# Designing a minibinder for a DUF1642 protein

The target is a DUF1642 domain-containing protein from Lacticaseibacillus.

Target sequence: MSEEKMYAVKNDEGKYWDFEDQDGFWELNTMNLAAIAGEEVAECVARDRGGHVVTFVEEPKKVAVSPNEAQAIESLLNANTYVDVYDPFKYLFTSRYKKDIKRLIEAIKNGYTVEKEKKYRVLAPRSWWYAIDAPLYLLRDFTDGMRLTVKRDDPSTVFTKKQLNAFELDGAPFTKEEVTDDDD

Starting binder sequence: SRRLDLNFDGLLNATNGQIVYIVYEFIRQILERIAAENGYSDAALRRAQRKIVPLLREKLARKDAEDQ

This is the structural model for those sequences.
């Protein structure tokens, strides 16, 4: 299937023909219309005004994959021996539902974006707090028990969405607070 | 990263057999590249294929039945 293509005319100075104003070659970022759908029109401009036709293609929409999925895809594509194929193959294709296999095939074919799994901290109900300026967070200890802490930065205060559901922490009376990369 | 030439259409509406074929072709291309780059024998290539392909077909068949 052909991708949607647009055409521009670029001169030897790296400037582009302005198809809207038709008044010369300009830097790409200063122009209203540097590319058009009609290849024949671009070819005519190149003949008449100089330069050469440049083809732009719209990049296909990329599916999202997890970091572990991305690692497995790249390990599979870059495998150097047969032994290196087995674990990424099993992870990607032998433990999944049909819809996930389709998504991963699409990711391999067209490329992918990596979405980090969202992480959350969980605030205890306000009535449990020692004071209004001392938020109380849930943390998971080694034995899967729940404890409370004012130490927001403790790594054990971080939960995945799956963990929130498993521990019944997603919803009242608890409040979730999304962890972002800026929380370094 | 390297991209492979995957020849398939209509992935959204693919049957279970079409999905197996697409994944098989993908894996076959990878194994053949590895054989060519390392000079592995045809026997070694067939052995590697014997380990991978039947598991994929059996797994995809089960997943399709579960999705219905």

All structures and binding effects here are computed, and confirming them would take experiments.

## F8S

Bearing the F8S replacement, the binder is predicted to bind about as strongly as the starting design. Its loop residue Phe8 has no steady target contact, whereas serine touches and hydrogen-bonds to the target's Lys109. The extra bond brings no clear advantage, so the starting design stays.

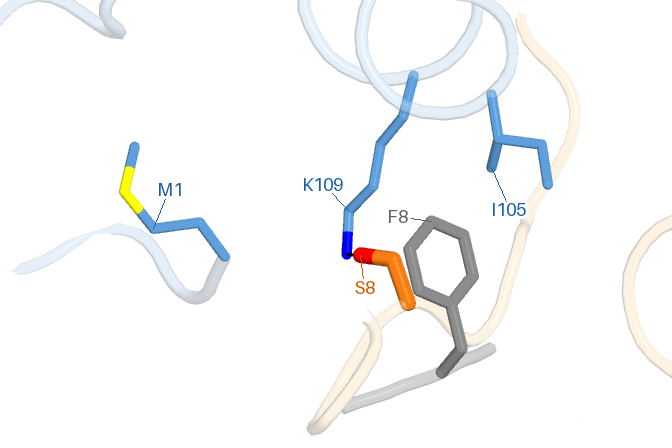
F8S, with the old side chain in gray, the new one in orange, and target residues Met1, Ile105 and Lys109 in blue. Dashes in these pictures mark polar contacts in a single prediction; only those that persist from model to model count as bonds in the text.

## R33F

A quick look at R33F: it seems to hurt predicted binding badly. Arg33, on the binder's first helix, hydrogen-bonds to the target backbone at Leu77 and Ala79. A phenylalanine side chain cannot make these bonds, which may explain why the mutant has no reliable placement on the target. Arginine stays.

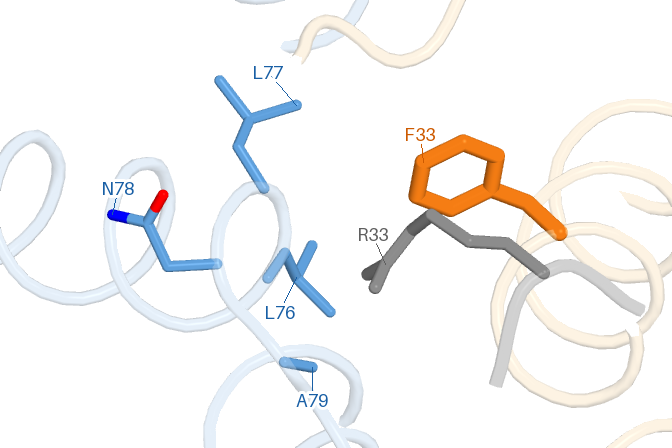
R33F beside target residues Leu76, Leu77, Asn78 and Ala79.

## L11M, L12M and L56F

Modeled here are L11M, L12M and L56F, which together appear to leave binding unaffected. In the binder's loop, Met11 keeps leucine's contacts with target Lys102 and Ile105 but loses Glu106, while Met12 preserves a backbone hydrogen bond to Lys102.

On the second helix, Phe56 reaches beyond target Phe89 to Phe93 and Ile101, but binder Lys59 loses its hydrogen bond. Gains and losses may cancel, and the set is dropped.

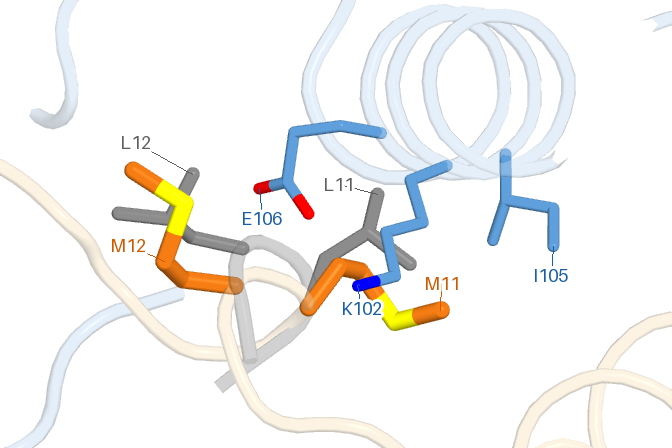
L11M and L12M near target Lys102, Ile105 and Glu106, with the old binder laid onto the new pose.

## K59I

In predicted binding, the K59I mutant far outperforms the best design so far. Lys59, on the binder's second helix, touches target Thr94 and Ser95 and hydrogen-bonds to the Thr94 backbone. Isoleucine instead rests against Thr94 and Phe93, suggesting that nonpolar packing by this aromatic ring is worth more than the bond.

Elsewhere, binder Arg3 and Phe8 gain hydrogen bonds to target Lys109, though a few packing contacts lapse. K59I is carried forward.

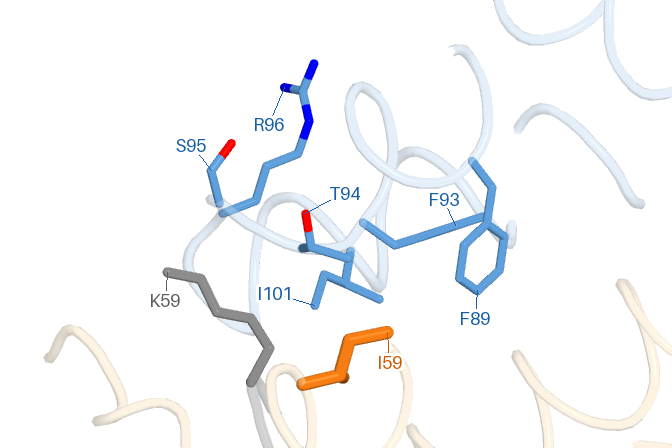
K59I among target residues Phe89, Phe93, Thr94, Ser95, Arg96 and Ile101.

## I34D

With I34D, the binder is predicted to bind far less strongly. Its first-helix Ile34 nestles against target Ala79, Asn80, Thr81 and Tyr82. The mutant yields no trustworthy pose, probably because aspartate removes nonpolar surface and puts a charge where it would have to shed water. Isoleucine stays.

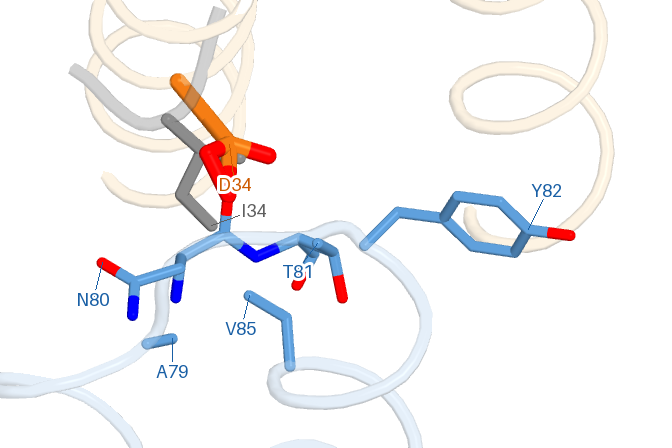
I34D with target residues Ala79, Asn80, Thr81, Tyr82 and Val85.

## I52Y

In brief, I52Y seems to help predicted binding. Ile52, on the binder's second helix, lies against target Tyr86 and Phe89. Tyrosine keeps both, adds Val85 and hydrogen-bonds to the Tyr86 backbone, so a ring with a polar tip appears to suit this aromatic patch. Among other shifts, binder Asn16 gains a hydrogen bond to target Lys98. I52Y joins K59I.

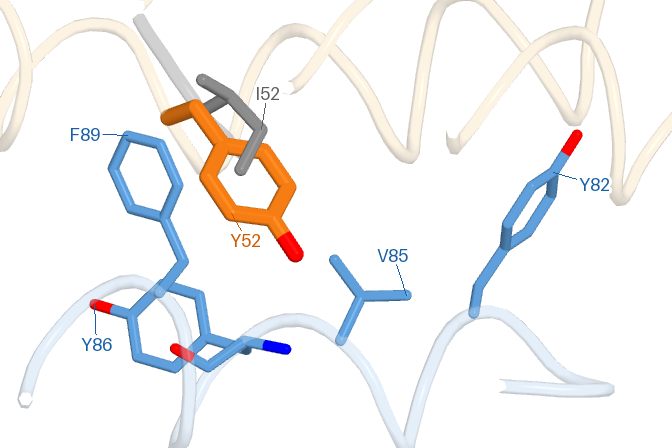
I52Y with target residues Tyr82, Val85, Tyr86 and Phe89.

## D64K

This model tests D64K, which appears to leave binding unchanged. Asp64, on the binder's second helix, forms a salt bridge with target Lys98, while lysine finds no lasting partner. Binder Glu66 now touches Lys98 and may compensate. The replacement is not kept.

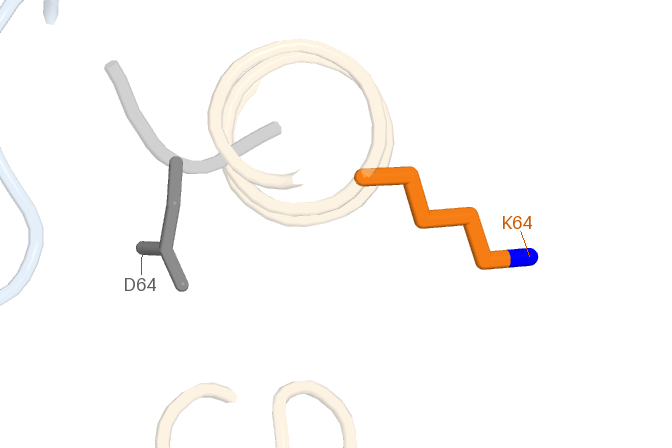
D64K, with the old binder laid onto the new pose and no target residue close enough to draw.

## I19K

The I19K mutant's predicted binding falls short of the best design so far. On the binder's first helix, Ile19 contacts target Lys98 and Lys102, probably along their hydrocarbon stems. Lysine keeps only Lys98, and binder Leu11 and Asn16 lose their hydrogen bonds to the pair. Repulsion between positive charges is a plausible cause, and Ile19 stays.

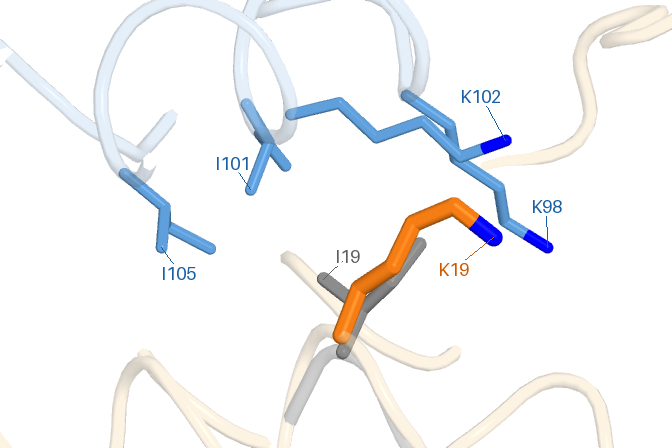
I19K near target residues Lys98, Ile101, Lys102 and Ile105.

## A48D

Carrying A48D, the binder is expected to bind with much the same strength. Both alanine and aspartate at this second-helix position touch target Tyr82, perhaps with enough exposure to water to accommodate a charge. Alanine is retained.

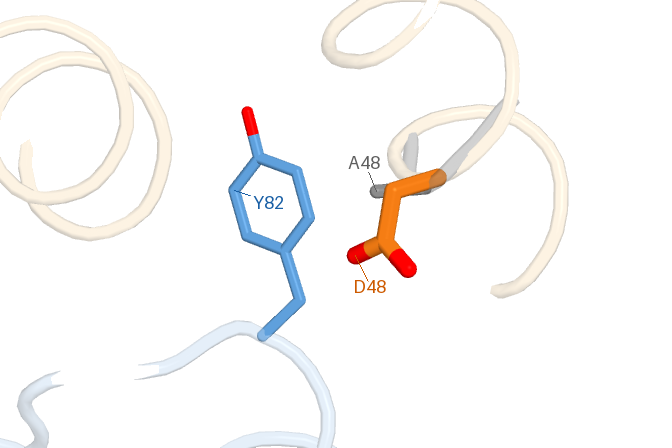
A48D beside target residue Tyr82.

## N13D, V23A and Y52R

A quick read on N13D, V23A and Y52R: together they seem to hurt predicted binding severely, leaving no dependable pose. The binder's loop residue Asn13 has no regular contact to lose, but its first-helix Val23 meets target Phe89, Phe93 and Ile105, and its Tyr52 covers target Val85, Tyr86 and Phe89.

Shrinking the valine or putting a charge in place of the tyrosine could each disrupt nonpolar packing, so blame cannot be assigned. None is kept.

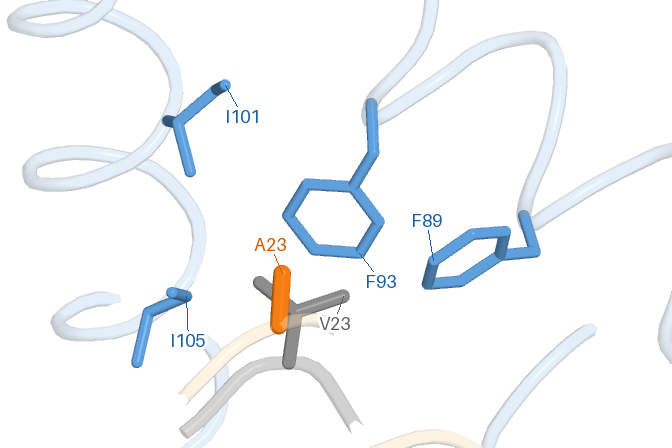
V23A with target residues Phe89, Phe93, Ile101 and Ile105.

## F8T, F26V and I27A

Modeled together, F8T, F26V and I27A appear to enhance binding. Unlike Phe8, the binder's Thr8 touches and hydrogen-bonds to target Lys109. On the first helix, Val26 keeps target Phe93 but gives up Ile108, which binder Leu4 picks up. The binder's Ala27 still meets target Phe89.

Smaller side chains may let the helix and loop settle more comfortably. Serine at position 8 makes the same contacts without a clear benefit, so the hydrogen bond alone is a doubtful explanation. All three are carried forward and share the credit.

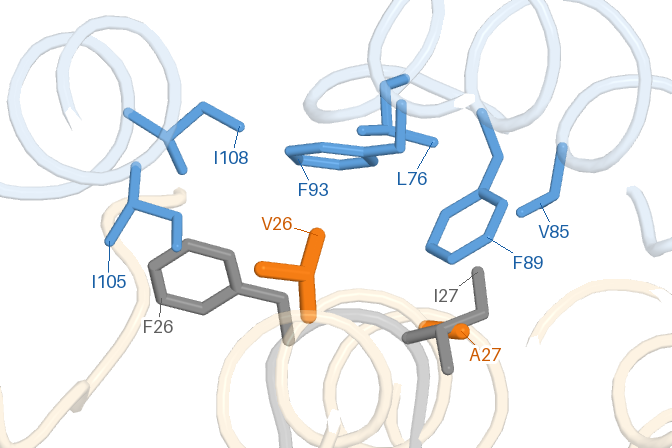
F26V and I27A with target residues Leu76, Val85, Phe89, Phe93, Ile105 and Ile108.

## K63Q

The K63Q mutant's computed binding parallels the best design so far. On the binder's second helix, glutamine keeps lysine's contact with target Lys98 but loses its hydrogen bond to the Arg96 backbone. New contacts from binder Glu58 and Glu66 may offset this. Lys63 stays.

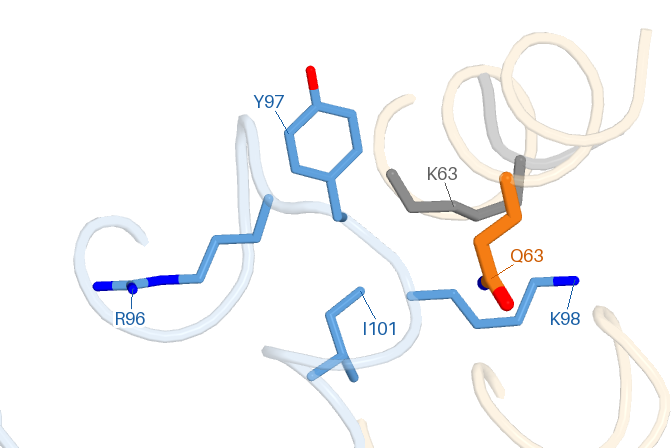
K63Q near target residues Arg96, Tyr97, Lys98 and Ile101.

## L6F, V26E and D67N

Bearing L6F, V26E and D67N, the binder is predicted to bind much more weakly and cannot be placed with confidence. Beforehand, its loop residue Leu6 holds target Lys109, its Val26 touches target Phe93, and its second-helix Asp67 forms a salt bridge with target Lys98. Burying glutamate beside an aromatic ring is a likely problem, though the other replacements may contribute. The set is discarded.

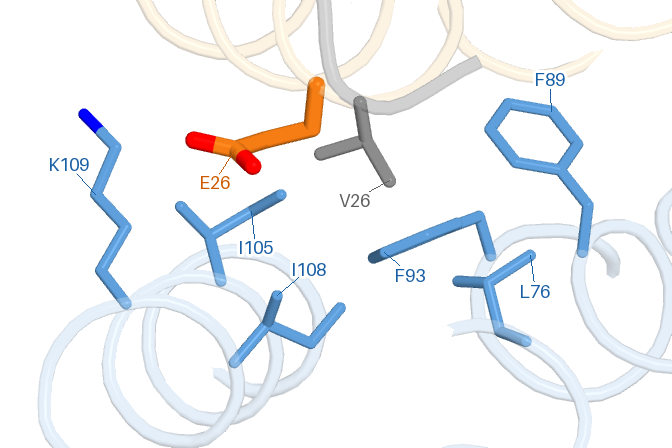
V26E among target residues Leu76, Phe89, Phe93, Ile105, Ile108 and Lys109.

## K63L

In short, K63L seems neutral for predicted binding. Leucine gives up the hydrogen bond to the target's Arg96 backbone, keeps Lys98 and adds Ile101. Binder Arg62 takes over the bond, which may explain the tolerance. The replacement is not adopted.

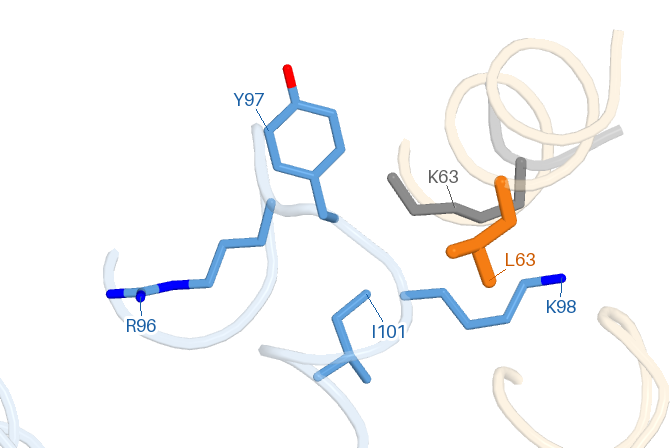
K63L near target residues Arg96, Tyr97, Lys98 and Ile101.

## L12E

The replacement modeled here is L12E, and it appears to leave binding unaffected. This binder loop position hydrogen-bonds to target Lys102 through its backbone, so the side chain probably matters little. Glutamate keeps the bond, although neighboring Leu11 loses its own. Leu12 remains.

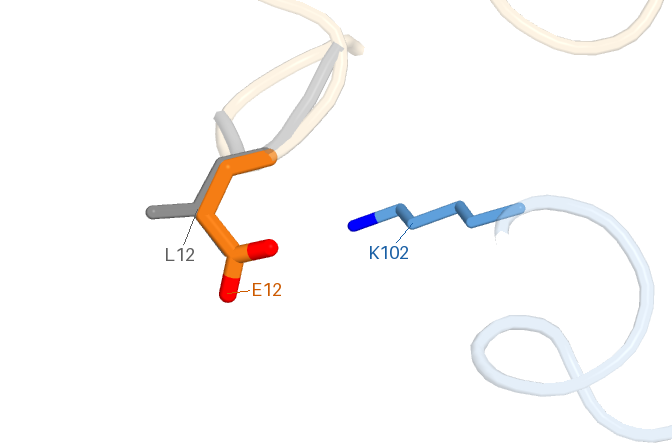
L12E beside target residue Lys102.

## K51W

The K51W mutant roughly matches the best design so far in predicted binding. Lys51, on the binder's second helix, touches target Tyr86, while tryptophan also spreads over Tyr82 and Val83. Binder Tyr52 loses target Val85, possibly offsetting the gain. Lysine stays.

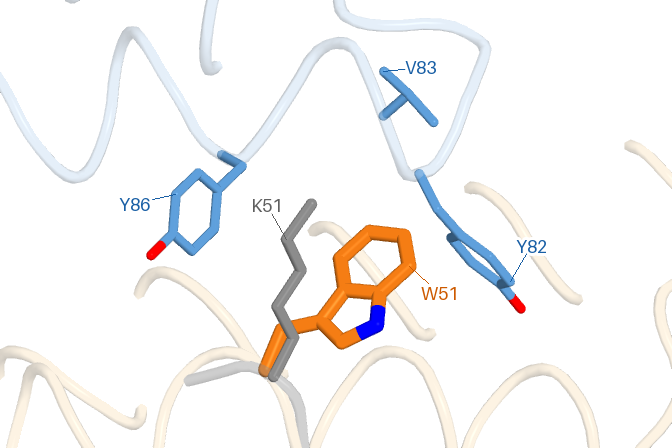
K51W with target residues Tyr82, Val83 and Tyr86.

## D9I, I30F and R33Y

With D9I, I30F and R33Y, the binder is predicted to bind less strongly. Loop position 9 goes from no stable contact to grazing target Lys102. On the first helix, Phe30 keeps target Leu76 and trades Val85 for Leu77 and Ile108.

Binder Tyr33 loses arginine's hydrogen bonds to the target backbone, though binder Arg2 steps in there. The binder's Leu4, Leu6 and Thr8 also lose contacts. Any of these losses could contribute, and the set is dropped.

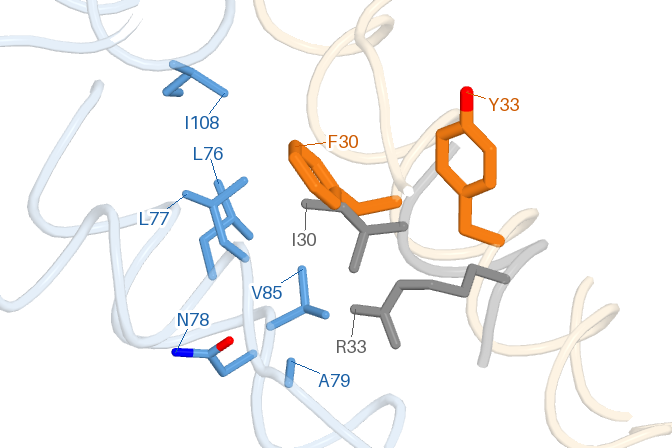
I30F and R33Y with target residues Leu76, Leu77, Asn78, Ala79, Val85 and Ile108.

## K51Y

A quick look at K51Y: it seems to make little difference to predicted binding. The binder's lysine leans on target Tyr86, whereas tyrosine only brushes it, suggesting that this contact contributes little. Lys51 stays.

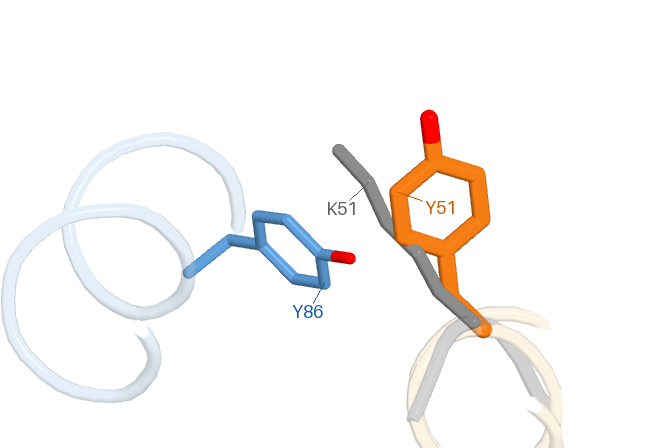
K51Y beside target residue Tyr86.

## The best design: F8T, F26V, I27A, I52Y and K59I

The best design overall combines these five replacements. It has a confidently modeled interface and is predicted to bind far better than the start.

Final binder sequence: SRRLDLNTDGLLNATNGQIVYIVYEVARQILERIAAENGYSDAALRRAQRKYVPLLREILARKDAEDQ

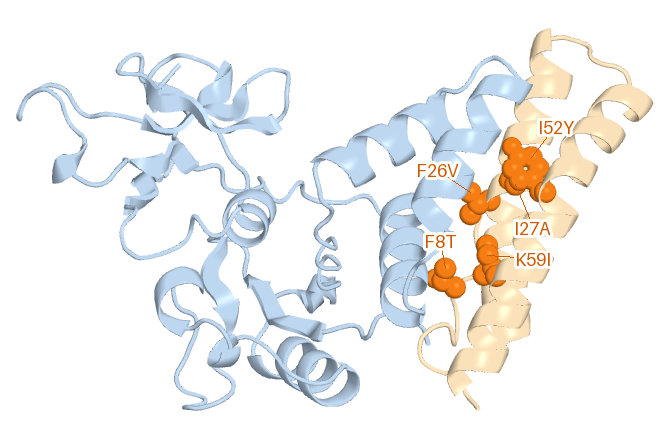
The final complex, with the target in pale blue, the binder in pale orange and side chains that differ from the start as orange spheres.

## What this target wants

The predictions favor nonpolar cover for the target's Tyr86, Phe89 and Phe93. The clearest gains come from isoleucine at binder position 59 and tyrosine at 52, which also supplies a hydrogen bond. Binder Val23, Val26 and Ala27 line the same patch, with the last two favored as a package with Thr8.

Around target residues 77 to 82, the models favor keeping the binder's nonpolar Ile34 and its hydrogen-bond donor Arg33. Beside target Lys98 and Lys102, they prefer isoleucine to lysine at binder position 19.

They argue against aromatic replacements at binder position 33 and against the charges tried at 19 and 34. Charges at 26 and 52 are also suspect, though seen only in combinations. Binder positions 12, 48, 51, 63 and 64 tolerate the replacements tried without a clear gain, so extra contacts alone do not promise stronger predicted binding.